# Shaping a minibinder against an N-acetyltransferase

The target is an N-acetyltransferase from Planococcaceae.

Target sequence: MQEQQELIIRPYEETDFPAIHQLNEQEGWSNLVAKHQQTKAAWQGSNLAVVAEQDGQLVGCLRALTDGAVTLYICELIIEKSRRGTGIGGKLMQYVHDLYPETRMELLASTTSKSYYEAKKFRAFYGFRKTYEE

Starting binder sequence: GKLKRVKLGKVEGYEVYIEYDPDKLSASVYIKMKSGEIIKYNVLKDLEYLKNIVIRRMSEEAYKEVIKKILKALKEENKELYELFKEVLNE

Predicted structure:
């Protein structure tokens, strides 16, 4: 029998943000100051925010927006690199969908994450993005 | 160490416990899910999440039982936190 630290899923707390920032830094981007403040504001302004912990370390996080009735939009889902493929993302997504089971759970996938969501039986559809300057 | 754990028994087959730091006015409820993960809720801050998830995954009766167990444990272990939790429940 293994004596493993179990996976804990819980609501996001503001004190989690430094660890979330570290997960985002693993993507290696140069505009960290502006991204840090905007990302922190996004976590504060989202009405669904949950994290996954294992062995006292944050190993995943999910930020979403929902109206509680129709749409649940996953804005960020990040799993620590060494723990990808272990089911954490699915458990985070199931957690938030259980809170609002009548909603459609929607997101925009990257080219590299498309197959992950297809394996989770998400149906693809068209998305469009427009910045203020366009 | 610093955290004290009080087992609350099972609710509809789910293991439930509470952990608190005797030096802080804070406690968290932990519930082990059938899928293996543990769901953690701060008793003062996360009551709505606790309610929604327990009702969704178990029942409204299970939620009421969880609340009664938390109240009993806090009353025995930390009177100040017990009173604060009662205030949260009345909101």

All structures and outcomes described here are computed predictions, and none has been measured in an experiment.

## 1. Positions 38 and 49

The first step makes two changes to the binder: I to L at position 38, in strand 4, and Y to F at position 49, in helix 1. I38 rests against target E6 and I8, while its backbone hydrogen-bonds to that of target L7 and I9. Y49 touches target P11, Y95 and L99.

The variant ranks higher and becomes the working design. L38 keeps the same partners, and F49 retains target P11 and L99 but leaves Y95. Binder R5 replaces K32 in a salt bridge with target E6, and binder Y30 and Y41 reach target I8 and P11, respectively. Removing a hydroxyl may suit the nonpolar patch beside position 49, but neither change can be credited alone.

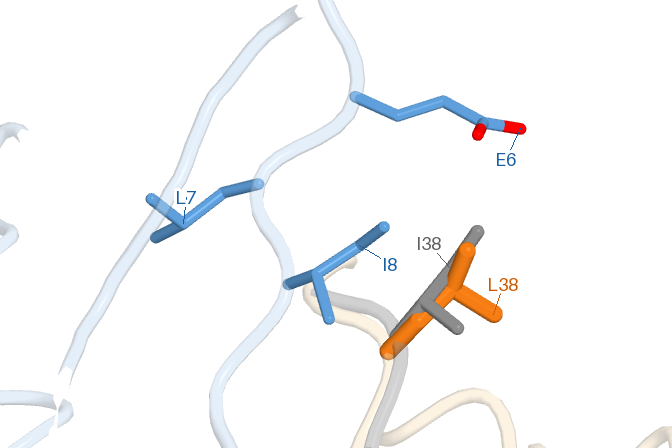
I to L at binder position 38, with the old side chain in gray, the new one in orange, and target E6, L7 and I8 in blue. Throughout, dashed lines are the polar contacts of just the one model drawn; the text goes by what most predictions agree on, which may be fewer bonds.

## 2. Position 38

Next comes L to V at position 38, where leucine lies against target E6 and I8.

This change is predicted to weaken binding, so L38 stays. Valine preserves the backbone pairing and the contact with target E6, but misses I8, and binder R5 loses its salt bridge. The shorter side chain probably covers the target strand less well.

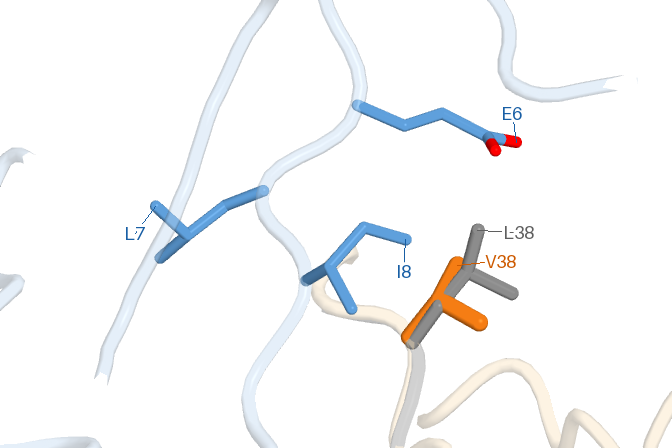
L to V at binder position 38, beside target E6, L7 and I8.

## 3. Position 46

In helix 1, the change is D to W at position 46. The aspartate only grazes target P11.

The result ranks lower and is set aside. W46 sits against target P11 and hydrogen-bonds to E13, while binder I53 gains contact with target D98. These gains do not explain the outcome, and they show that added contacts need not improve a design.

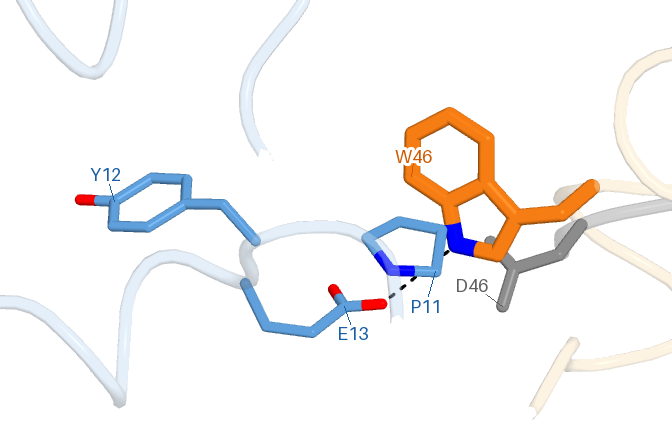
D to W at binder position 46, near target P11, Y12 and E13.

## 4. Positions 38 and 49

This step combines L to N at position 38 with F to L at position 49. In the working design, L38 touches target E6 and I8, and F49 touches target P11 and L99.

Predicted binding weakens, and neither change is kept. N38 maintains the backbone pairing and hydrogen-bonds to target E6, but gives up I8. L49 has the same partners as before. Binder R5 loses target E6, and binder R56 loses target D98. A polar amide may be a poor neighbor for target I8, though the smaller side chain at 49 could also matter.

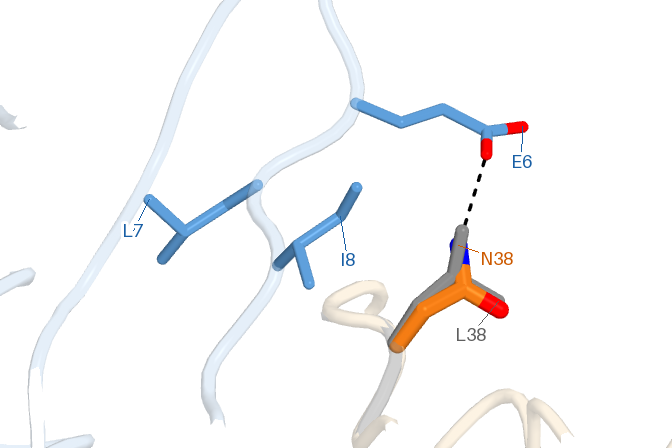
L to N at binder position 38, with target E6, L7 and I8.

## 5. Positions 38 and 46

Here L to P at position 38 accompanies D to E at position 46. L38 pairs through its backbone with target L7 and I9 and contacts E6 and I8, whereas D46 just brushes target P11.

The variant ranks far lower and is dropped. It cannot be placed reliably on the target, so its contacts are unknown. Proline is the likelier cause: it lacks the backbone NH used in strand pairing and tends to distort a strand. The effect of E46 is not tested separately.

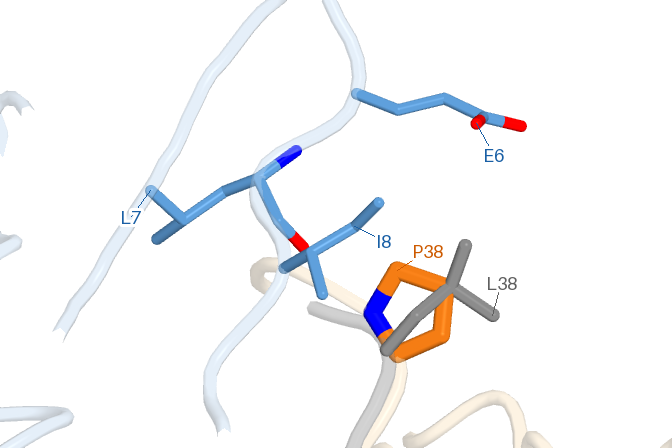
L to P at binder position 38, with the variant laid onto the earlier design's pose beside target E6, L7 and I8.

## 6. Position 53

The change is I to L at position 53, a helix 1 site in contact with target Y95 and L99.

It is predicted to strengthen binding, and L53 enters the working design. Leucine touches the same target residues, and binder R56 loses contact with target D98. The contacts offer no clear explanation, but leucine generally suits a helix better than the beta-branched isoleucine, which may help here.

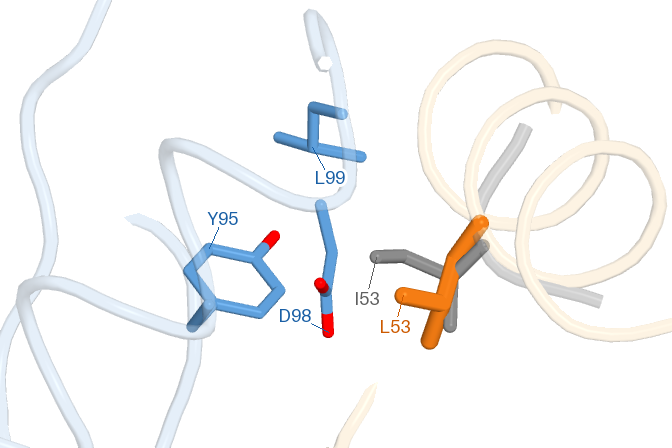
I to L at binder position 53, facing target Y95, D98 and L99.

## 7. Position 49

One helical turn away, F to I at position 49 replaces a ring that meets target P11 and L99.

The ranking is essentially unchanged, and the working design keeps F49. I49 holds on to target L99 but not P11. This suggests that a nonpolar side chain can serve here without being aromatic.

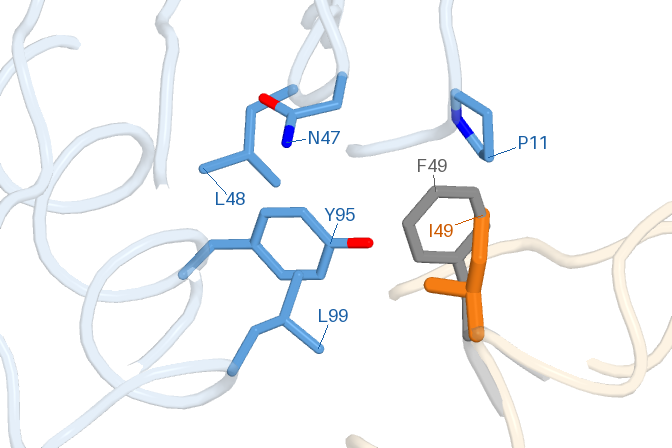
F to I at binder position 49, among target P11, N47, L48, Y95 and L99.

## 8. Positions 38, 52 and 57

Three changes arrive together: L to V at position 38 and, in helix 1, N to R at position 52 and R to K at position 57. L38 contacts target E6 and I8, N52 lies at the edge of target L99 and Y100, and R57 leans on target D98 and forms a salt bridge with it.

The combination ranks higher, and all three are carried forward. R52 lies along target L99 and Y100 and hydrogen-bonds to the L99 backbone. K57 keeps the salt bridge, while V38 again misses target I8. Among other shifts, binder E37 gains target I9, binder R56 regains target D98, and binder L53 leaves target L99.

Because V38 alone ranks lower in step 2, the benefit probably comes from the helix. Arginine at 52 is a plausible source, with a long stem for packing and a tip that donates hydrogen bonds, but this step does not separate it from K57.

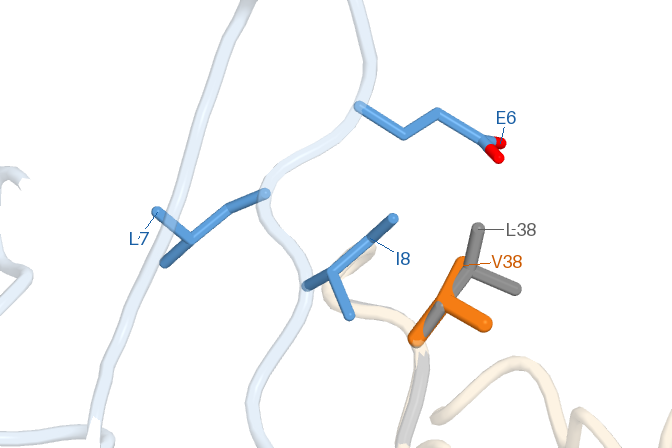
L to V at binder position 38, next to target E6, L7 and I8.

## 9. Positions 37, 38 and 53

Strand 4 receives E to Q at position 37 and V to M at position 38, and the helix receives L to E at position 53. Beforehand, E37 touches target L7, I9 and K91, V38 touches target E6, and L53 touches target Y95.

Together they are predicted to weaken binding, and none is retained. M38 reaches target I8, but Q37 loses target I9, and E53 only skims target Y95 and L99. Placing a charge beside that hydrophobic patch may cost more than methionine recovers, although Q37 could share the blame.

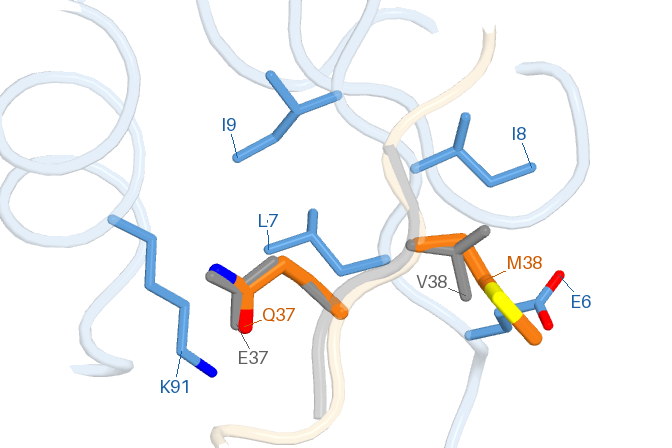
V to M at binder position 38 and E to Q at position 37, with target E6, L7, I8, I9 and K91.

## 10. Positions 32, 35 and 45

This step makes K to E at position 32 in strand 3, plus two loop changes, S to R at position 35 and K to T at position 45. K32 forms a salt bridge with target E6. S35 and K45 make glancing contact with target K91 and E13, respectively.

The variant ranks below the working design, which stands. None of the new residues holds a lasting contact with the target. Binder R5 takes over the bridge to target E6, but binder E37 loses target L7 and I9, and binder K34 comes close to target K91. Poorer charge matching is a reasonable inference, since an acid now replaces the partner of target E6 and positive charge gathers near target K91.

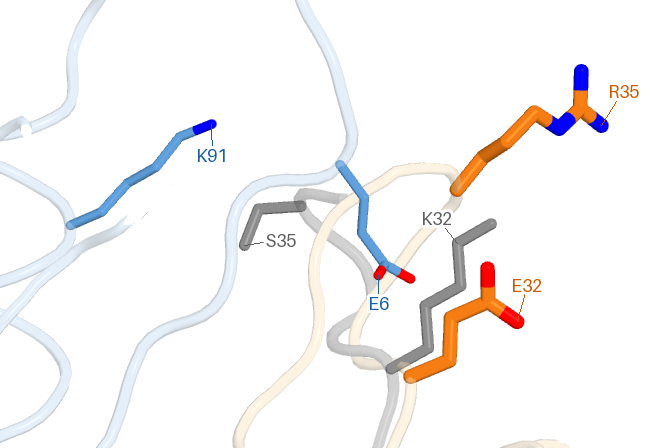
K to E at binder position 32 and S to R at position 35, with target E6 and K91.

## 11. Positions 40 and 41

The changes, both in strand 4, are K to P at position 40 and Y to Q at position 41. K40 contacts target I8 and the similarly charged R10, and pairs with the backbone of target I9. Y41 rests on target P11 and Y95 and hydrogen-bonds to the latter.

Binding is predicted to weaken greatly, so both are discarded. P40 still touches target I8 and R10, but the backbone bond is gone. Q41 keeps the hydrogen bond to target Y95 without the ring's packing, and binder I39 loses target I9. Broken strand pairing and the missing ring may both contribute.

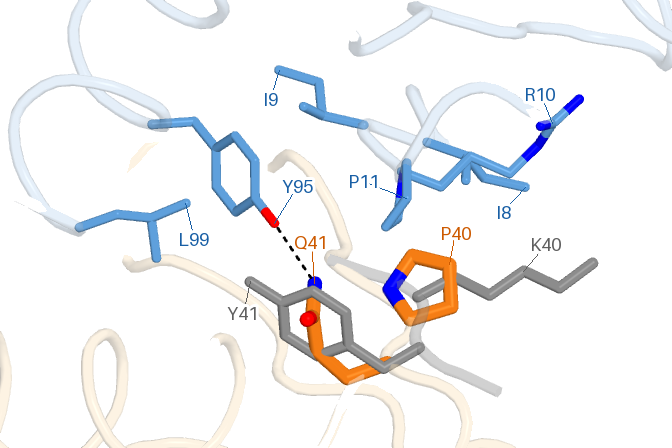
K to P at binder position 40 and Y to Q at position 41, alongside target I8, I9, R10, P11, Y95 and L99.

## 12. Position 27

In strand 3, A to V at position 27 alters a residue with no consistent target contact.

The two designs rank about level, and A27 remains. Valine also stays clear of the target, although binder D46 loses its contact with target P11. A modest increase in size seems to be tolerated at this site away from the interface.

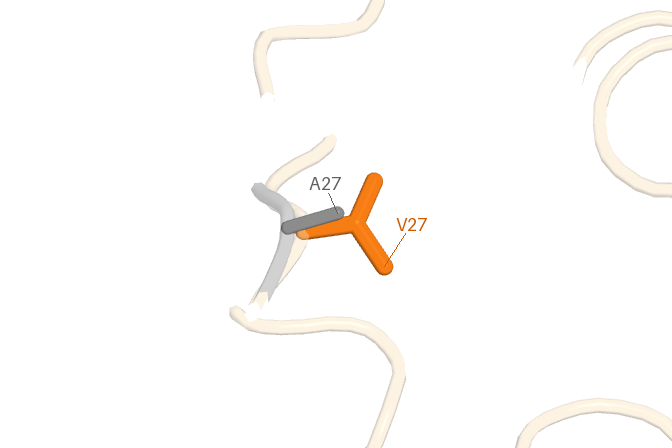
A to V at binder position 27, with no target residue near enough to draw.

## 13. Positions 37 and 52

Now E to M at position 37 is paired with R to Y at position 52. E37 lies against target L7, I9 and K91. R52 covers target L99 and Y100 and bonds to the L99 backbone.

This pair ranks lower and is not adopted. M37 trades target L7 for Y95, and Y52 touches only target Y100. Binder R56 picks up the bond to the target L99 backbone and a salt bridge with target E102, while binder L53 loses target Y95. The loss of arginine's contacts may be responsible, as may the removal of a negative charge near target K91.

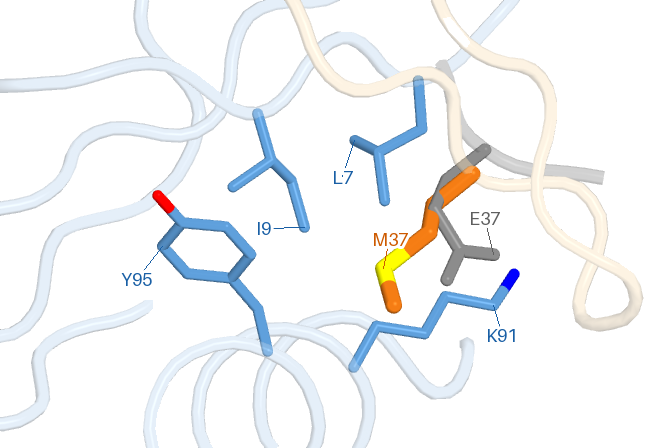
E to M at binder position 37, near target L7, I9, K91 and Y95.

## 14. Position 39

The single change is I to D at position 39, where the strand 4 isoleucine nestles against target I9 and Y95.

A large weakening of binding is predicted, and I39 stays. D39 touches target Y95 but loses I9, and contact with target P11 passes from binder Y41 to F49. Aspartate likely removes hydrophobic packing while placing a charge where water has limited access.

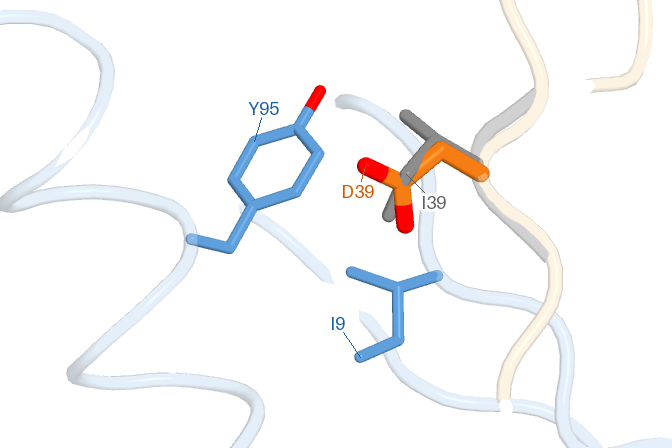
I to D at binder position 39, against target I9 and Y95.

## 15. Positions 41 and 52

This step joins Y to I at position 41 with R to N at position 52. Y41 contacts target P11 and Y95, and R52 contacts target L99 and Y100, each combining packing with hydrogen bonding.

The design ranks far lower, and both changes are left behind. I41 has no stable hold on the target, and N52 scarcely reaches target L99 and Y100. Binder F49 gains target P11 and Y95, apparently without compensating. Both replacements seem too short for the original interactions, but their shares of the loss are unknown.

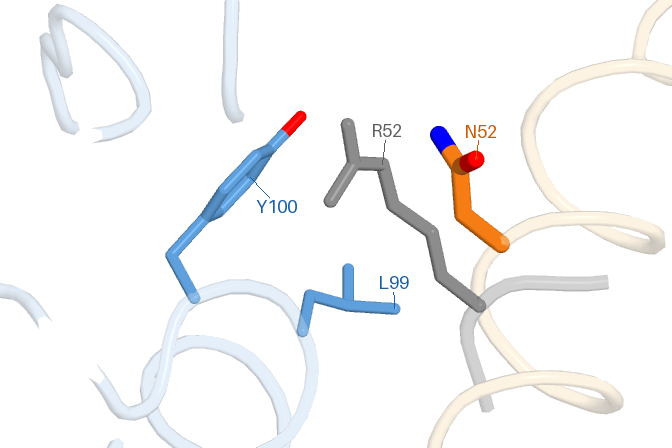
R to N at binder position 52, beside target L99 and Y100.

## 16. Positions 39 and 57

Here the changes are I to L at position 39 and K to Y at position 57. I39 meets target I9 and Y95, while K57 forms a salt bridge with target D98.

Predicted binding is weaker, leaving the working design as it is. L39 keeps the same partners, and Y57 replaces the salt bridge with packing and a hydrogen bond to target D98. Among nearby shifts, binder Y41 loses target P11 and its hydrogen bond to target Y95. A neutral tyrosine may suit the aspartate less well than lysine does, though L39 may also carry a cost.

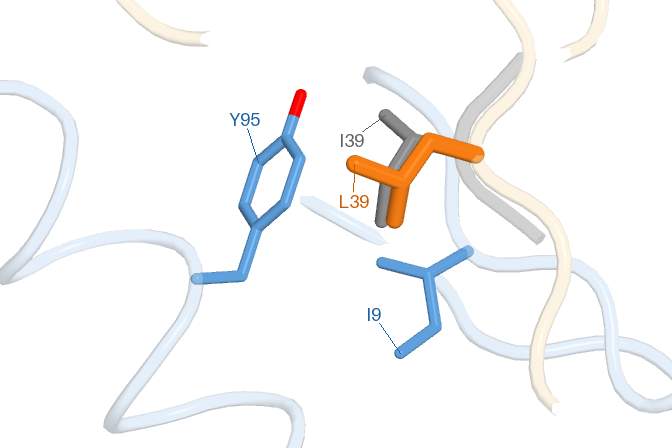
I to L at binder position 39, with target I9 and Y95.

## 17. Positions 39 and 52

I to L at position 39 now comes with R to K at position 52. I39 sits on target I9 and Y95, and R52 spans target L99 and Y100 while bonding to the L99 backbone.

The variant ranks lower and is not kept. Both new residues preserve the packing partners, but K52 lacks the hydrogen bond. Lysine's tip may be unable to reproduce arginine's geometry. Since L39 also appears in step 16, its different branching remains another possible cause.

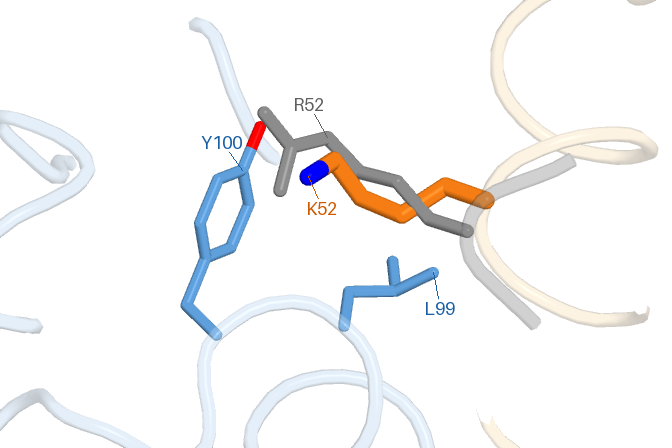
R to K at binder position 52, next to target L99 and Y100.

## The resulting design and what the target favors

The best design overall is the one from step 8, which ranks far higher than the start and has a confidently predicted interface. It carries I to V at position 38, Y to F at position 49, N to R at position 52, I to L at position 53 and R to K at position 57.

Final binder sequence: GKLKRVKLGKVEGYEVYIEYDPDKLSASVYIKMKSGEVIKYNVLKDLEFLKRLVIRKMSEEAYKEVIKKILKALKEENKELYELFKEVLNE

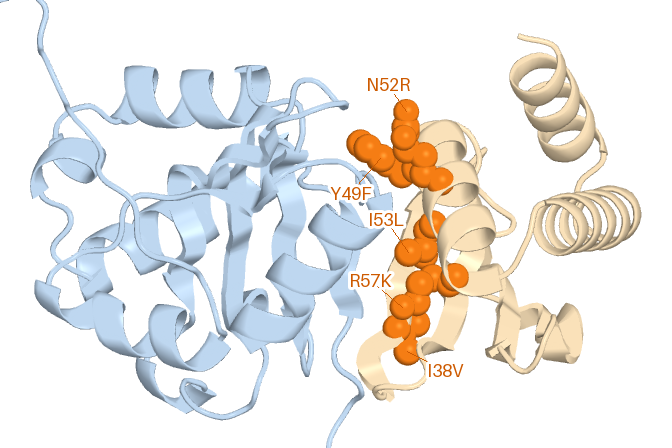
The whole final complex, with the target in pale blue, the binder in pale orange, and side chains that differ from the start as orange spheres.

The predictions favor a binder strand that pairs with target L7 and I9 through the backbone of positions 38 and 40. Along it, they favor hydrophobic isoleucine at 39 against target I9 and Y95, and probably tyrosine at 41 against target P11 and Y95. At 38, leucine reaches target I8 and outranks valine in the only direct comparison, even though the final design carries valine.

On the binder helix, the predictions favor nonpolar residues facing the patch around target Y95 and L99: phenylalanine or isoleucine at 49, and leucine at 53. Evidence from combined changes also supports arginine at 52 to reach the target L99 backbone, a positive charge at 57 for target D98, lysine at 32 for target E6, and glutamate at 37 near target K91.

The designs that rank far lower show what to avoid: aspartate at 39, proline in the pairing strand, and the joint loss of binder Y41 and R52. Tryptophan at 46 is also disfavored despite its added contacts. Overall, the predictions favor intact strand pairing beside a hydrophobic center, with complementary charges around the edge.